Nanobody substitutions against a Chitinophaga immunity protein

The target was immunity protein 35 of a polymorphic toxin system from Chitinophaga, possibly a single domain of it. The site spanned helices, strands and loops, mixing acidic side chains with hydrophobic ones.

Target sequence: MSMITLDDAINIAREYLHSVRVTPPLELELLLDDVIEFEYGWVFFYQSKEYLKTGDILDALGGNAPIIVNKFDGSLHITGTAHPVEKYISDYVKDLKK

Starting nanobody sequence: QVQLVESGGGLVQAGGSLRLSCGASGTLFSTAILGWYRQASGKQRELVASILSDGLTYYADSVKGRFTISRDNAKNTVYLQMNSLKPEDTAVYYCKALHVDDFPPSSYWGQGTQVTVSS

Numbering ran sequentially along each chain and followed no antibody scheme. All structures and changes in binding were computed, and none was checked by experiment. Each design was built on and compared with the best so far, called the current lead, and every substitution was in the nanobody.

The first design, Y58F+F103I+S106M, was predicted to be harmful. In the starting nanobody, Y58 in CDR2 hydrogen-bonded to target E37 and K71 and lay against E37, F38 and E39. In CDR3, F103 rested on target Y51, I57 and A60, while S106 grazed target D34. The variant could not be placed reliably. Phenylalanine lacks tyrosine's hydrogen-bonding hydroxyl, a plausible cost, although any of the substitutions could have contributed.

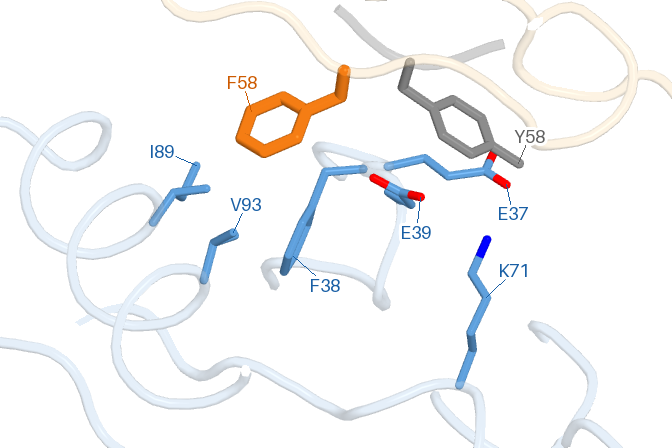
Y58F beside target E37, F38, E39 and K71, with the old side chain gray, the new one orange and target residues blue. In every panel, a dashed line is a polar contact in that particular model; the text counts only contacts that most of the models share.

D54R+Y58D was expected to reduce affinity. Nanobody D54 in CDR2 had only skimmed target E86 and S90, and the variant's binding position was uncertain. Aspartate at 58 would remove the ring and bring negative charge toward target E37 and E39, which may explain the loss.

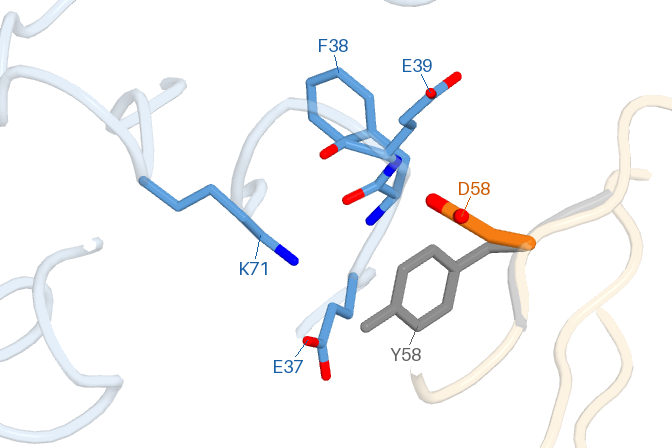
Y58D overlaid on the earlier pose, near target E37, F38, E39 and K71.

K96Y alone was predicted to be harmful. The CDR3 lysine had donated a hydrogen bond to the backbone of target D33, and no dependable arrangement emerged with tyrosine. A flexible, positive side chain probably suited this acidic loop better than a neutral ring.

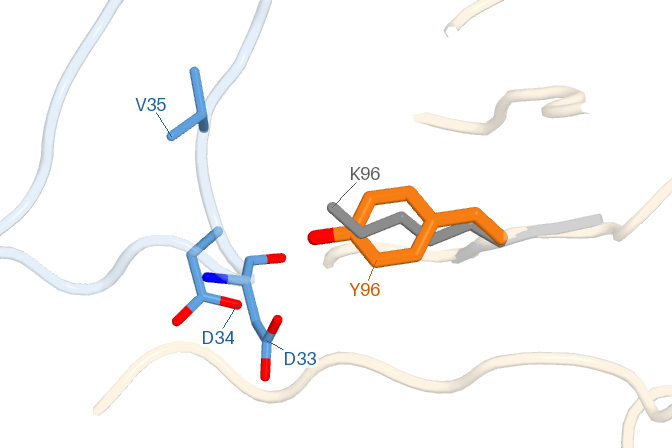
K96Y superimposed on the earlier pose, beside target D33, D34 and V35.

Lower affinity was expected for I33H+K96N+F103M. It replaced nanobody I33 in CDR1, which lay against target I36 and E86, along with the lysine that reached target D33 and the ring on target Y51. The modelled complex was too uncertain to show new contacts, and the effects could not be separated.

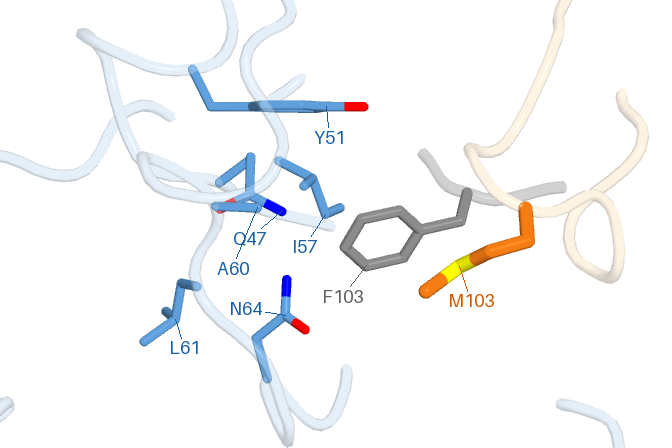
F103M overlaid on the earlier pose, near target Q47, Y51, I57 and A60.

D101R was predicted to be harmless, with no clear gain. The CDR3 aspartate had no stable contact, whereas arginine reached target P84. That contact apparently added little, and the starting nanobody remained the current lead.

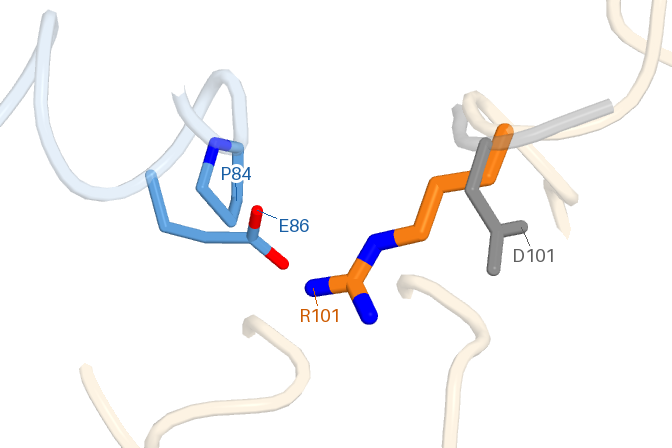
D101R near target P84 and E86.

L56M+V100T was expected to enhance affinity and became the current lead. In CDR2, methionine reached target I89, where leucine had made no lasting contact. In CDR3, threonine, similar in shape to valine, kept the packing against target F45 and V85. The added hydrophobic contact was a possible cause, but neither substitution was tested alone.

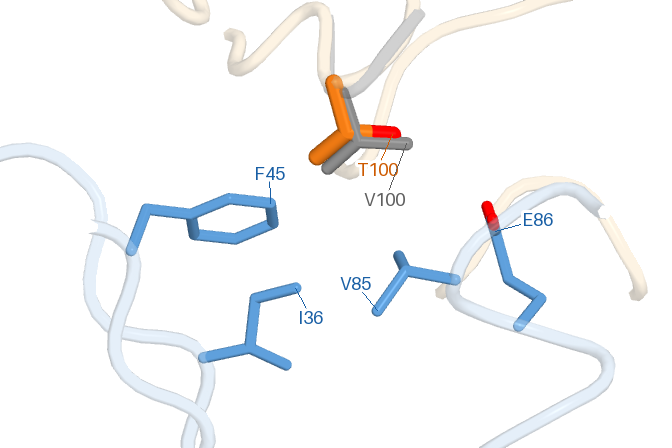
V100T among target I36, F45, V85 and E86.

L52P+F103S+P105F was predicted to be very harmful. In the current lead, CDR2 residue L52 lay against target E86, F103 against target Y51 and A60, and CDR3 residue P105 against target D34 and F45. The variant had no trustworthy placement. Proline restricts the backbone, so adding one and removing another may have distorted both loops.

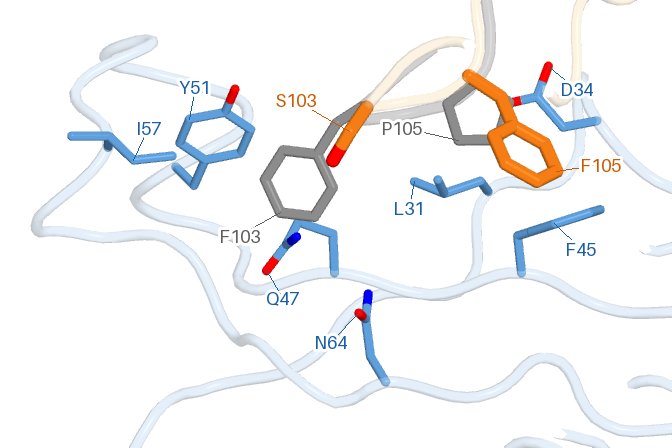
P105F and F103S laid onto the earlier pose, near target D34, F45, Q47 and Y51.

I33M+L52A was expected to reduce affinity. Both original side chains had pressed against target E86, and nanobody I33 also met target I36. The new contacts could not be established, but losing these branched hydrophobic side chains may have loosened the fit.

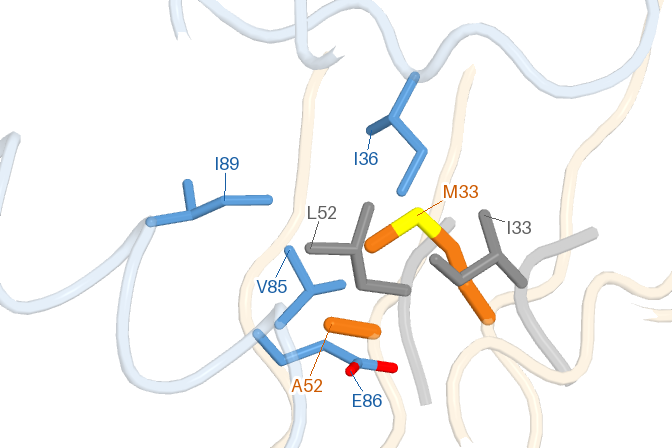
I33M and L52A near target I36, V85, E86 and I89.

F103N was expected to enhance affinity greatly and became the current lead. Phenylalanine had rested on target Y51 and A60, whereas asparagine hydrogen-bonded to target Q47, N64 and the backbone of L61. Nanobody S107 lost its bond to the target D33 backbone. An amide can both donate and accept hydrogen bonds, which probably matched this polar patch better than the ring did. Isoleucine and methionine lack that ability and serine has a shorter reach, though those had appeared only in combinations.

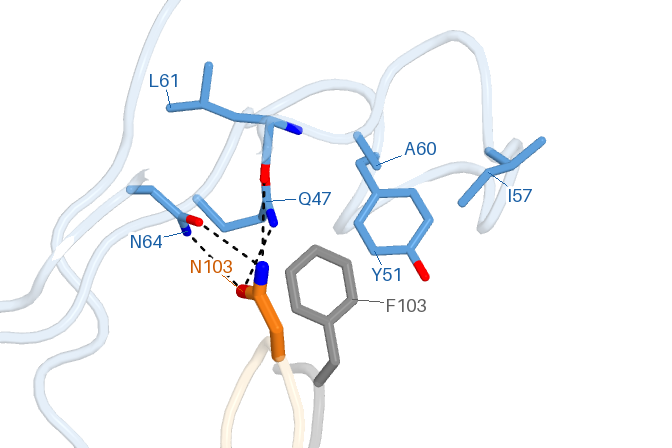
F103N among target Q47, Y51, L61 and N64.

A large drop in affinity was predicted for T100S+P105Y. Serine kept threonine's contacts and added hydrogen bonds to target E86 and the V85 backbone. Tyrosine lay against target F45 and P66, where proline had met D34 and F45. Nanobody K96 gained a salt bridge with target D34, but N103 lost its bonds to target Q47 and L61, and Y58 lost contact with target E39. The new interactions apparently did not compensate for a disturbed CDR3.

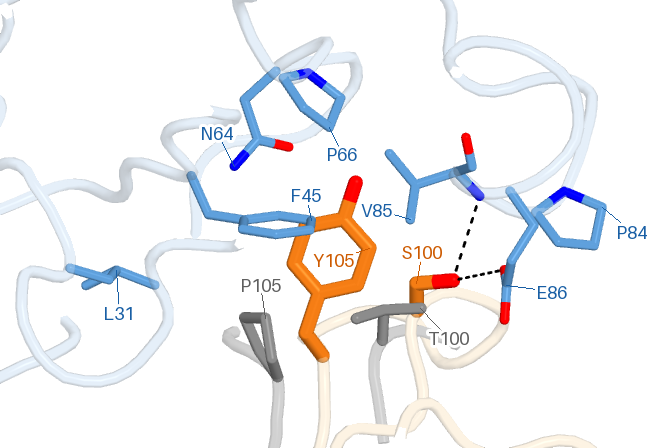
T100S and P105Y near target F45, P66, V85 and E86.

D101R, now made alongside L56M+V100T+F103N, was predicted to be helpful and was carried forward. Aspartate had no stable contact, and arginine only brushed target P84. Positive charge may have suited the acidic surface, but the contacts did not explain why the same substitution had been neutral earlier.

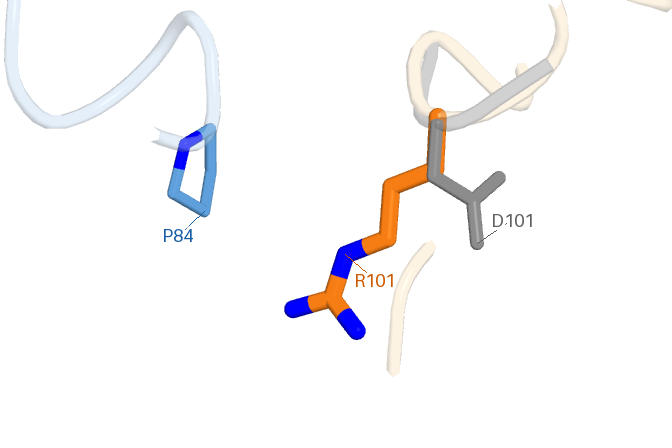
D101R beside target P84.

L28I+S53G+S106A was expected to leave affinity about the same and was not kept. Nanobody positions 28, in CDR1, and 106 made no persistent contact before or after. In CDR2, glycine lost serine's side-chain hydrogen bond to target E86 but retained the one from its own backbone.

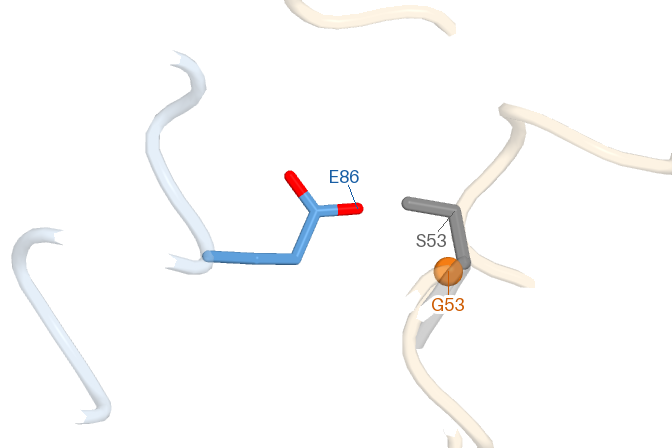
S53G beside target E86.

S106A alone was predicted to be harmless but was not adopted. Neither serine nor alanine engaged the target steadily, so the hydroxyl seemed to matter little.

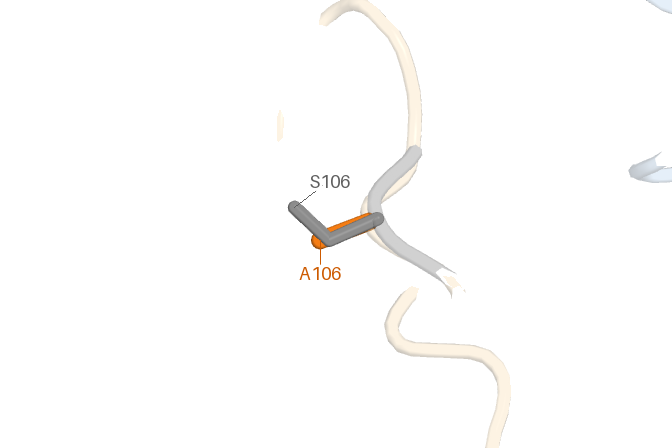
S106A, with no target residue close enough to be drawn.

For S53G alone, no appreciable change in affinity was predicted, and the current lead stood. The nanobody backbone again kept its bond to target E86, suggesting that the lost side-chain bond was dispensable in this setting.

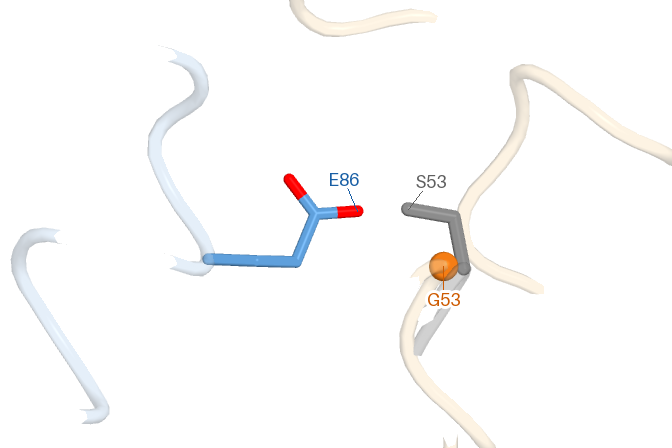
S53G next to target E86.

P104Y was expected to reduce affinity sharply. The CDR3 proline had sat against target Y51 and L52, whereas tyrosine made only glancing contact with target Q47, A60, L61 and N64. Neighboring nanobody N103 lost its bonds to target Q47 and N64 and instead met target F45, P66 and the G80 backbone. The rigid proline had probably helped to position the asparagine.

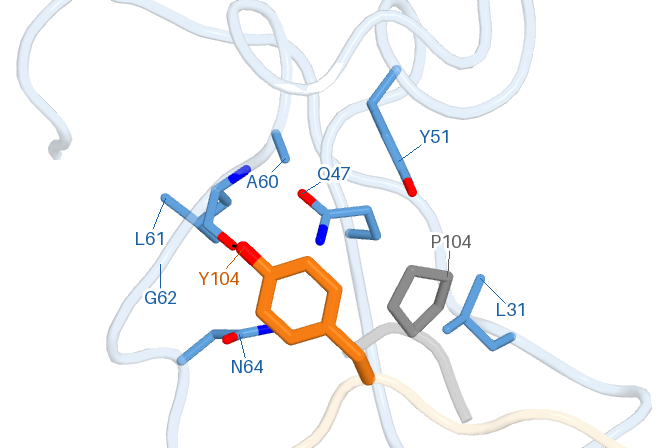
P104Y near target Q47, Y51, A60, L61 and N64.

A32L+D102I+S106A was predicted to be helpful and became the current lead. Nanobody positions 32 in CDR1 and 102 in CDR3 made no stable contact before or after, and A106 just reached target D34. Elsewhere, R101 gained a salt bridge with target E86, P105 met target L31, and S107 regained its bond to the target D33 backbone. S53 lost its backbone bond to target E86, and P104 its contact with target L52. The benefit may have come indirectly through loop shape and could not be assigned to one substitution, although S106A alone had been neutral.

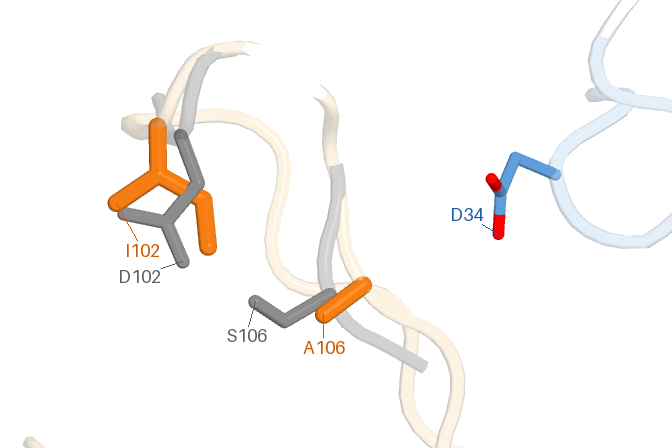
S106A and D102I, shown with target D34.

L98M+R101L was expected to reduce affinity. In CDR3, methionine kept leucine's contacts with target D34 and I36 and added F45. Leucine at 101 still lay against target P84 but could not form arginine's salt bridge with E86. That loss plausibly outweighed the extra packing, though the substitutions were not separated.

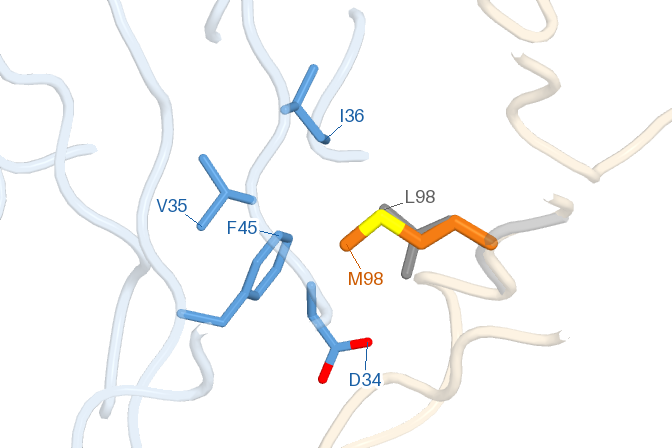
L98M beside target D34, V35, I36 and F45.

P104I was predicted to be very harmful. Isoleucine preserved proline's contact with target Y51, yet nanobody N103 lost its bond to target Q47, and R101 lost both target P84 and the E86 salt bridge. As with tyrosine, the damage extended to neighboring residues, suggesting that proline's hold on the loop mattered more than hydrophobic contact alone.

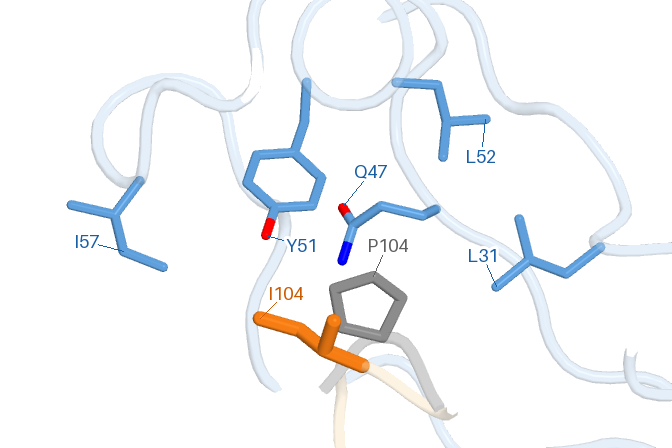
P104I near target L31, Q47, Y51, L52 and I57.

The best design overall carried A32L+L56M+V100T+D101R+D102I+F103N+S106A. It had a confidently modelled interface and was expected to bind far better than the starting nanobody.

Final nanobody sequence: QVQLVESGGGLVQAGGSLRLSCGASGTLFSTLILGWYRQASGKQRELVASILSDGMTYYADSVKGRFTISRDNAKNTVYLQMNSLKPEDTAVYYCKALHTRINPPASYWGQGTQVTVSS

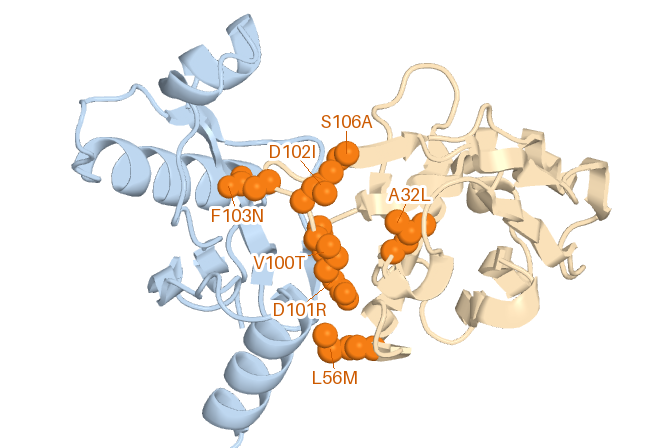
The final complex, with the target pale blue, the nanobody pale orange and side chains that differ from the start as orange spheres.

For this target, the predictions favored a CDR3 with asparagine at 103, bonding to target Q47, N64 and the L61 backbone, followed by proline at 104 against target Y51. They also favored positive side chains facing acidic regions, with K96 at the target D33 loop and, in the later designs, R101 near target E86. Evidence from combined substitutions supported keeping nanobody Y58 at target E37 and K71, P105 at target F45, and branched hydrophobic I33 and L52 near target E86. Nanobody L98, T100 and M56 supplied packing against target I36, V85 and I89, respectively, while positions 53 and 106 tolerated smaller residues. The predictions argued against replacing P104 with a bulky residue, putting tyrosine at 96, or adding contacts at the expense of the hydrogen bonds made by N103.